Q: The target is the UPF0102 protein BT_2236 from Bacteroidales: MAEHNELGKAGENAAVAYLEEHGYLIRHRNWRKGHFELDIVAAKENELVIVEVKTRSNTLFAQPEEAVDLPKIKRTVRAADAYMKLFQIDVPVRFDIITVIGENGNFRIDHIKEAFYPPLF

The starting nanobody, numbered sequentially along its chain, is: QVQLVESGGGLVQAGGSLRLSCAASGFTVIDYSMAWYRQAPGKEREWVAAISAGDGRTKYADSVKGRFTISRDNAKNTVYLQMNSLKPEDTAVYYCYVAVNGFYWGQGTQVTVSA

Modelled complex:
Amino acid sequence: MAEHNELGKAGENAAVAYLEEHGYLIRHRNWRKGHFELDIVAAKENELVIVEVKTRSNTLFAQPEEAVDLPKIKRTVRAADAYMKLFQIDVPVRFDIITVIGENGNFRIDHIKEAFYPPLF
Amino acid sequence: QVQLVESGGGLVQAGGSLRLSCAASGFTVIDYSMAWYRQAPGKEREWVAAISAGDGRTKYADSVKGRFTISRDNAKNTVYLQMNSLKPEDTAVYYCYVAVNGFYWGQGTQVTVSA
């Protein structure tokens, strides 16, 4: 139990460090309001960037498209909408995925920009 | 109302130093991550440096690492950019930036580095 939390925390820390290294300003980590959850909320210039973090301990089964499905996309978009309304944000939103592979500080980062779009429904 | 006011720009010879200040009002600088950007004539605005909320971790664009230092003074509610070993390529308008409830930019301060 504690080991899963530690891998997840380490993966999130690596994703945050990667984003900060690439000019992203972190607004929130693990933002929650009611049923809404967002892993990382960042800003870069005039975009709000919502980042989902997927952490894996090895590369043998790393398949990025496995990480986000349509129900999860809908939940993330709803959470982002709630976030933007709460903070009165009126700029474009972008949805990214960061996959963190490894452990014990030996992380590889795969950053998929614009991994999905808000409602094409 | 959130406001950011930059100061400290000017004309300096290559190899010289300047310290930019960003005085903030309407929010507390320790509570939000803040950044410096710059824009040279005819170029896109580019990120320069950032300081994280709370613990004050700092990050820098590769072009300025080792020469520039971002810092803050919580008592003065001010963020600084210390620029050392200035090069003509550092000539730009420098902007302070924060994302609070909205996205806020200062009006910018001109830095000109002569050969």

A: All structures and binding outcomes here are computed, not measured.

Q: The first design changes phenylalanine 103 to histidine. This CDR3 residue rests against target Ala43, Asn46, Glu47, Leu48 and Val91. Which binds more tightly, the variant or the starting design?

A: The starting design, by prediction. The variant has no reliable docked position. Histidine is smaller and more polar, and probably suits this partly greasy patch less well.

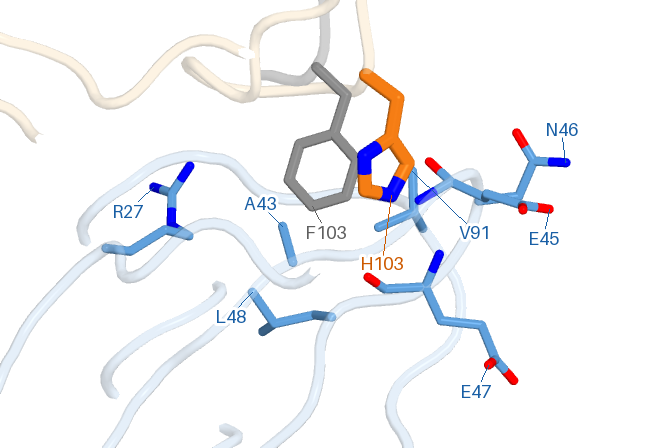
Phenylalanine 103 to histidine near target Ala43, Leu48 and Val91, with the old side chain gray, the new orange and target residues blue. Here and below, any dashes link polar atoms that lie close in one sampled model; the discussion ignores those that don't recur across predictions.

Q: In CDR3, Tyr97 touches target Leu25 and Glu45 and hydrogen-bonds to the Glu45 backbone. How does tyrosine 97 to phenylalanine compare?

A: It probably outperforms the starting design, and is carried forward. The ring stays on Leu25, while binder Phe103 picks up Glu45. The lost hydrogen bond appears dispensable.

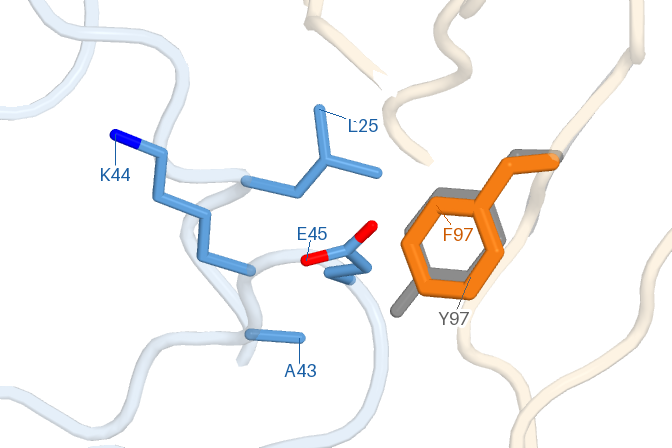
Tyrosine 97 to phenylalanine beside target Leu25 and Glu45.

Q: With Phe103 now touching target Glu45 too, does phenylalanine 103 to histidine make binding more or less avid?

A: Less avid, the prediction suggests. Histidine keeps only target Ala43 and Val91, and binder Ala99 loses a backbone hydrogen bond to target Arg27. Again, phenylalanine seems to cover this surface better.

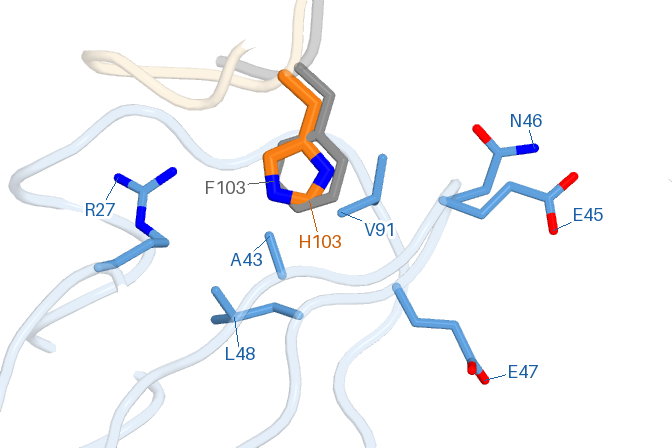
Phenylalanine 103 to histidine near target Ala43, Glu45 and Val91.

Q: Val100 in CDR3 hydrogen-bonds to target Arg27 through its backbone. What does valine 100 to aspartate do to affinity?

A: It raises predicted affinity, giving the best design so far. The backbone bond remains. A negative charge near arginine may help, although no salt bridge appears.

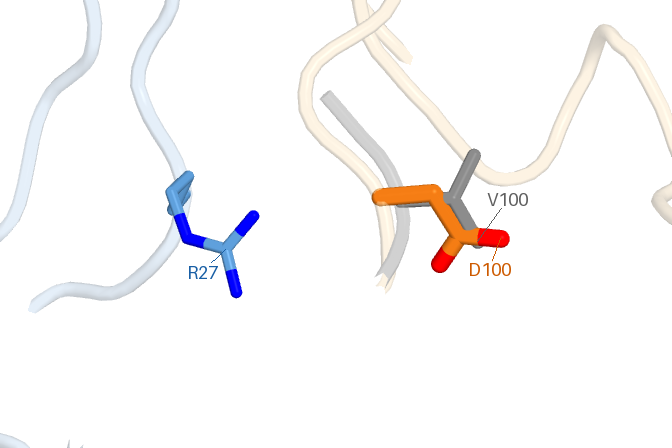
Valine 100 to aspartate beside target Arg27.

Q: Met34 in CDR1 only grazes target Leu25. Which binds more tightly, a methionine 34 to proline variant or the best design so far?

A: The latter, by a wide predicted margin. The variant cannot be placed with confidence. Position 34 usually faces a nanobody's core, and proline may distort the strand there.

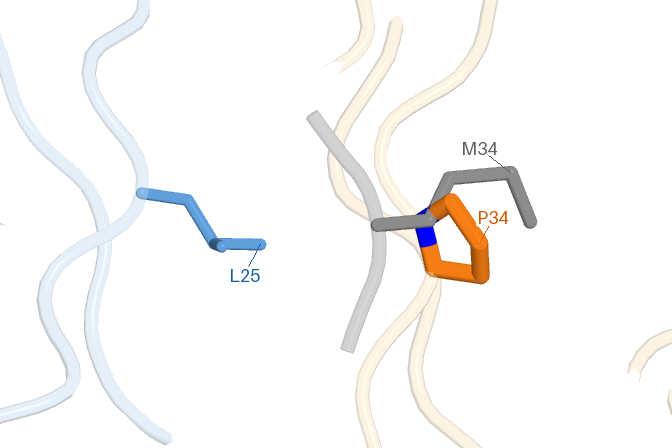
Methionine 34 to proline near target Leu25.

Q: Asn101 in CDR3 brushes target Arg27, Phe87 and Gln88. How does asparagine 101 to isoleucine fare?

A: It probably matches the best design so far, so Asn101 stays. Isoleucine only skims Arg27, suggesting that neither side chain contributes much.

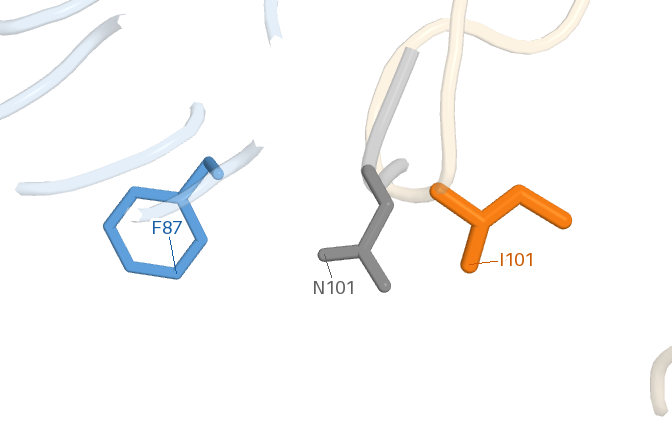
Asparagine 101 to isoleucine near target Phe87.

Q: Ser33 in CDR1 sits on target Leu25, and Phe103 covers the patch around target Val91. After serine 33 to asparagine with phenylalanine 103 to histidine, is binding more or less avid?

A: Much less avid in the prediction, with no dependable binding arrangement. Histidine is unfavorable alone, so asparagine's share is unclear.

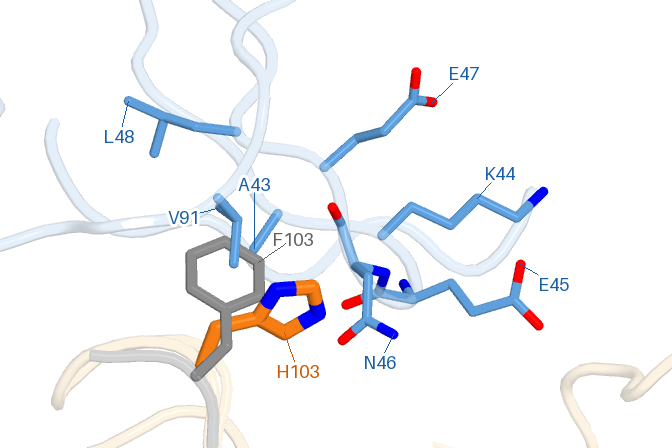
Phenylalanine 103 to histidine, overlaid on the earlier design's pose, near target Ala43, Leu48 and Val91.

Q: Phe97 lies against target Leu25 and Glu45. What does the reversal, phenylalanine 97 to tyrosine, do to affinity?

A: It leaves predicted affinity about unchanged, and Phe97 stays. The hydrogen bond to the Glu45 backbone returns, but binder Ala35 leaves Leu25, Phe103 leaves Glu45, and binder Asp62 nears the like-charged target Glu21. These shifts may cancel; phenylalanine's earlier advantage seems to depend on context.

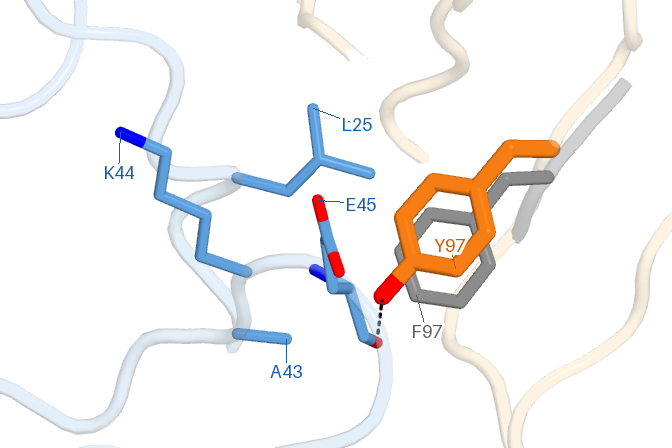
Phenylalanine 97 to tyrosine beside target Leu25 and Glu45.

Q: Ser33 contacts target Leu25, which Met34 barely reaches. Does serine 33 to glycine with methionine 34 to proline bind more tightly than the best design so far?

A: It is predicted to bind far more weakly, and its placement is uncertain. Proline alone does similar damage, so glycine cannot be judged.

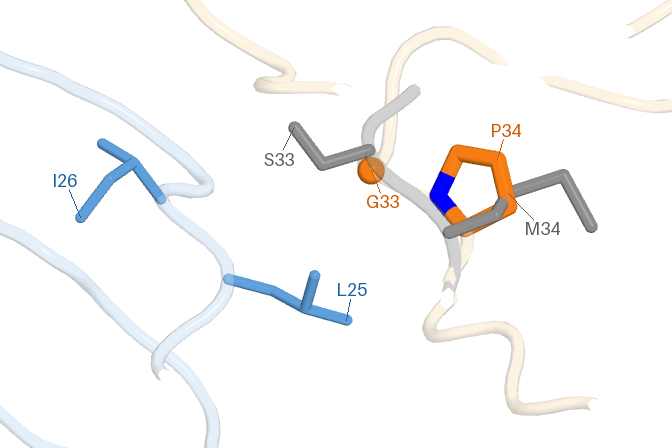
Serine 33 to glycine and methionine 34 to proline near target Leu25 and Ile26.

Q: Gly102 in CDR3 lightly touches target Arg27 and Phe87. How does glycine 102 to leucine compare?

A: It probably falls far short of the best design so far. Leucine just grazes target Gln88. Such slight contacts explain little; the loop may need a backbone shape that glycine adopts easily.

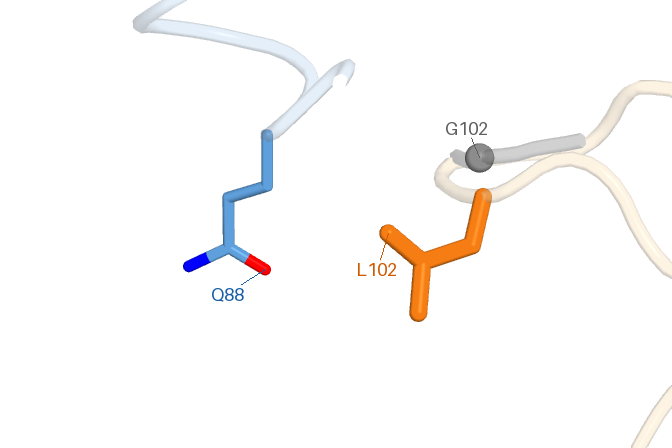
Glycine 102 to leucine near target Gln88.

Q: Ser33 meets target Leu25, and Asp100 bonds to target Arg27. Is binding more or less avid after serine 33 to arginine with aspartate 100 to serine?

A: Far less avid, it is predicted, with no credible docking. Arginine could crowd Leu25, and serine removes a possibly useful charge, but the effects cannot be separated.

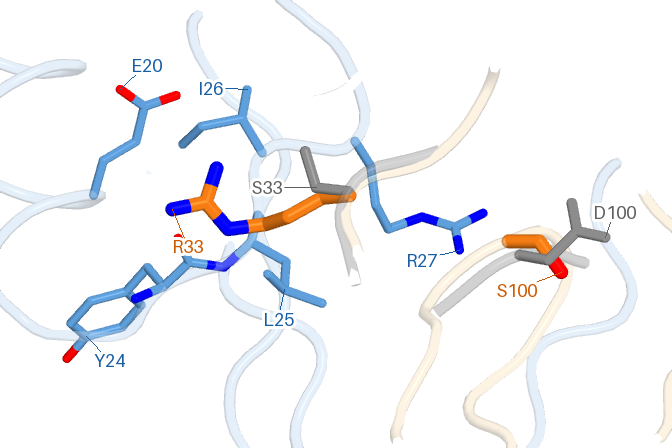
Serine 33 to arginine and aspartate 100 to serine, overlaid on the earlier design's pose, near target Leu25 and Arg27.

Q: What does a single substitution at that Leu25 contact, serine 33 to tyrosine, do to affinity?

A: It sharply lowers predicted affinity, leaving no trustworthy pose. There is probably too little room for a ring against this target strand.

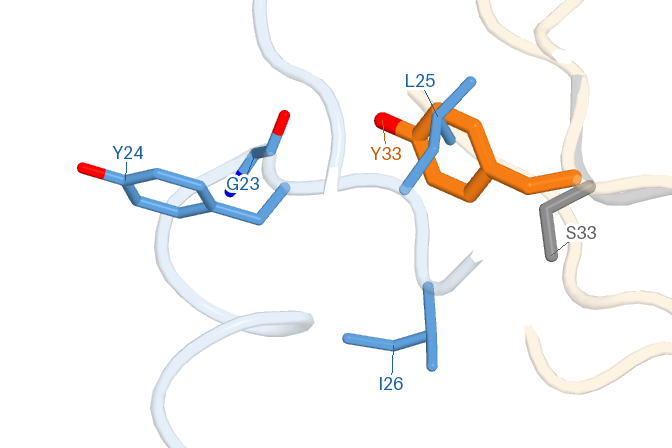
Serine 33 to tyrosine, overlaid on the earlier design's pose, near target Leu25 and Ile26.

Q: Ala35 in CDR1 also rests on target Leu25, while Gly102 skims target Arg27 and Phe87. Which binds more tightly, alanine 35 to leucine with glycine 102 to histidine, or the best design so far?

A: The best design so far is expected to, by a long way. The variant's position is unresolved. Either added bulk could be responsible, though replacing Gly102 is already costly with leucine.

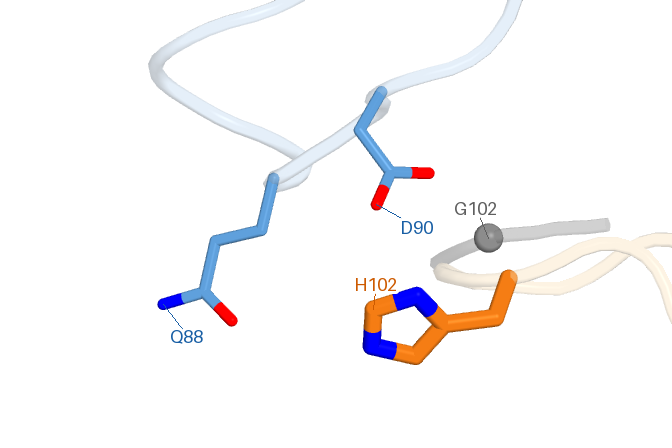
Glycine 102 to histidine near target Gln88 and Asp90.

Q: How does phenylalanine 97 to isoleucine fare, at the contact with target Leu25 and Glu45?

A: It probably underperforms greatly, and no convincing complex emerges. Since both aromatic residues work here, a flat ring seems to matter beyond hydrophobicity alone.

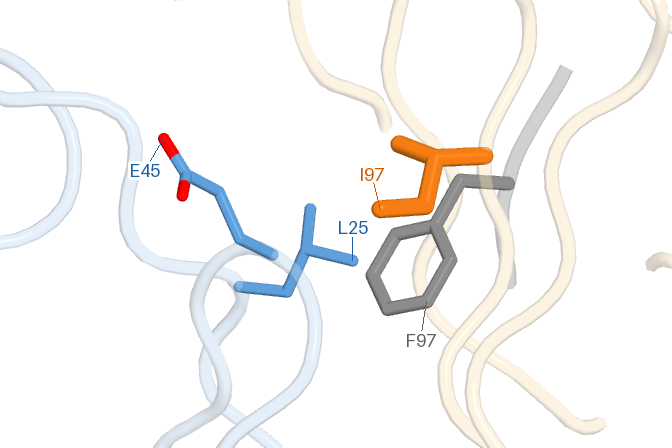
Phenylalanine 97 to isoleucine near target Leu25 and Glu45.

Q: Asp100 bonds to target Arg27, and Asn101 brushes Arg27, Phe87 and Gln88. After aspartate 100 to isoleucine with asparagine 101 to aspartate, is binding more or less avid?

A: Much less avid, by prediction, and the pose is unreliable. Moving the charge along apparently does not preserve its benefit, though either substitution could be at fault.

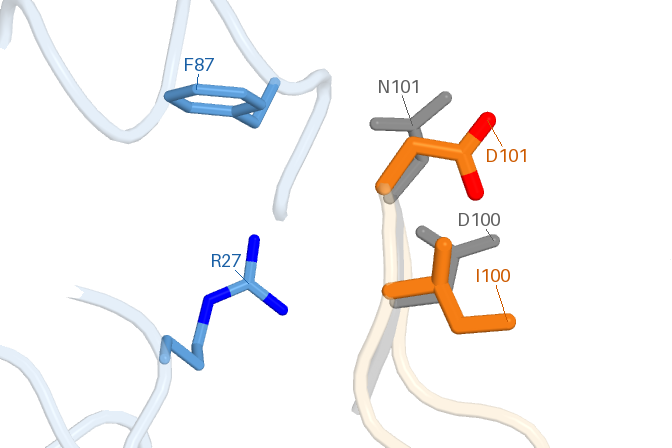
Aspartate 100 to isoleucine and asparagine 101 to aspartate near target Arg27 and Phe87.

Q: Ala99 in CDR3 makes a backbone hydrogen bond to target Arg27. What does alanine 99 to glutamine do to affinity?

A: Predicted affinity drops steeply, and the binder cannot be positioned reliably. A polar amide may be poorly suited to the surface near target Leu25 and Ala43.

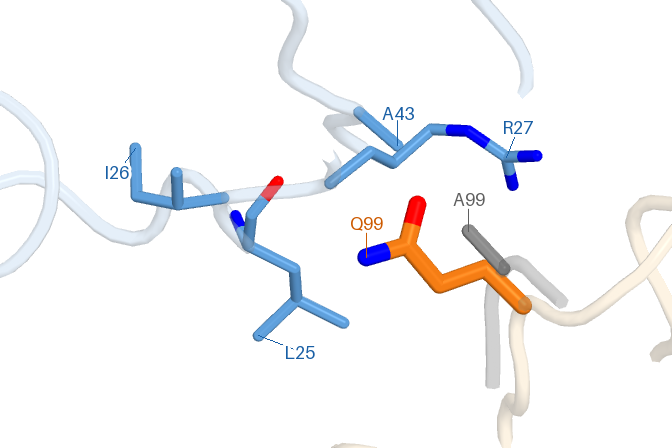
Alanine 99 to glutamine near target Leu25, Arg27 and Ala43.

Q: Phe97 touches target Leu25 and Glu45, and Ala99 bonds to target Arg27. Does phenylalanine 97 to lysine with alanine 99 to glutamate bind more tightly than the best design so far?

A: No, its predicted binding is far weaker, without a settled pose. Opposite charges lie nearby, but losing the ring or burying a charge may outweigh any attraction.

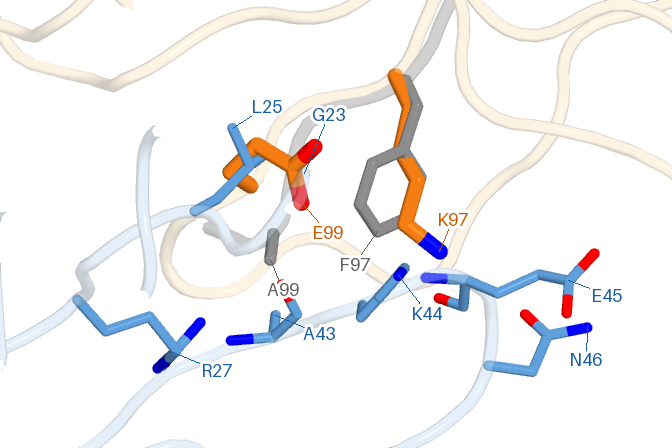
Phenylalanine 97 to lysine and alanine 99 to glutamate, overlaid on the earlier design's pose, near target Leu25, Arg27 and Glu45.

Q: Lys59 in CDR2 lies against target Glu20 and Glu21, forming a salt bridge with Glu21, while Ala99 bonds to target Arg27. How does lysine 59 to arginine with alanine 99 to phenylalanine compare?

A: It probably far outperforms the best design so far, and both substitutions are kept. Arg59 bridges both glutamates. Phe99 trades the backbone bond for packing against target Arg27, Ala43, Leu48, Ile89 and Val91, taking over Ala43 and Leu48 from Phe103. Binder Ser33 gains a hydrogen bond to the target Ile26 backbone, while binder Trp105 loses one to target Asn46. Fuller hydrophobic packing and extra charge pairing may both help; neither substitution is tested alone.

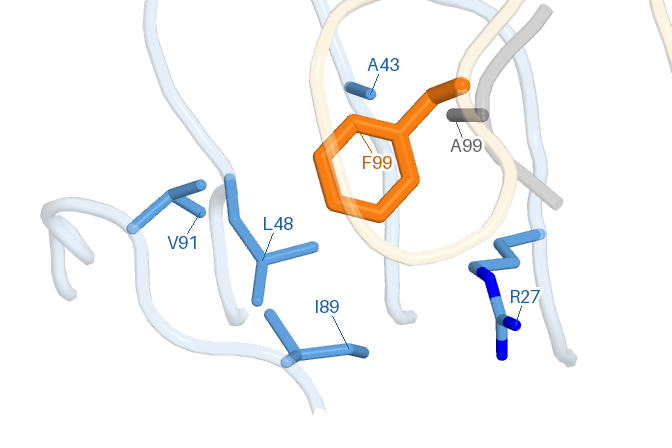
Alanine 99 to phenylalanine among target Arg27, Ala43, Leu48, Ile89 and Val91.

Q: Which design is best overall?

A: That last one, predicted to bind far better than the start, with a confidently modelled interface. It carries Arg59, Phe97, Phe99 and Asp100: QVQLVESGGGLVQAGGSLRLSCAASGFTVIDYSMAWYRQAPGKEREWVAAISAGDGRTRYADSVKGRFTISRDNAKNTVYLQMNSLKPEDTAVYYCFVFDNGFYWGQGTQVTVSA

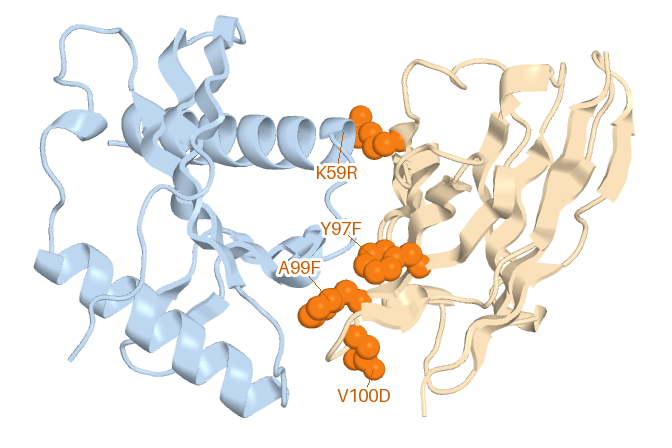
The whole final complex, with the target pale blue, the binder pale orange and side chains that differ from the start as orange spheres.

Q: What does this target want from a binder?

A: The predictions favor aromatic rings in CDR3: phenylalanine or tyrosine at 97 against target Leu25, Phe99 on the hydrophobic patch around target Leu48, Ile89 and Val91, and Phe103 beside it. Aspartate is preferred to valine at 100, near target Arg27.

Positive binder residues Arg57, Arg59 and Lys65 pair with Glu20 and Glu21 on the target's helix. The framework contributes too: Tyr37, Arg45 and Trp105 surround target Glu45, and Trp47 rests on target Glu21, His22 and Gly23.

The predictions also favor keeping binder Ser33 small and retaining Met34 and Gly102; small Ala35 fits against target Leu25, though it is never varied alone. They argue against proline at 34, nonaromatic residues at 97, polar side chains at 99 and histidine at 103.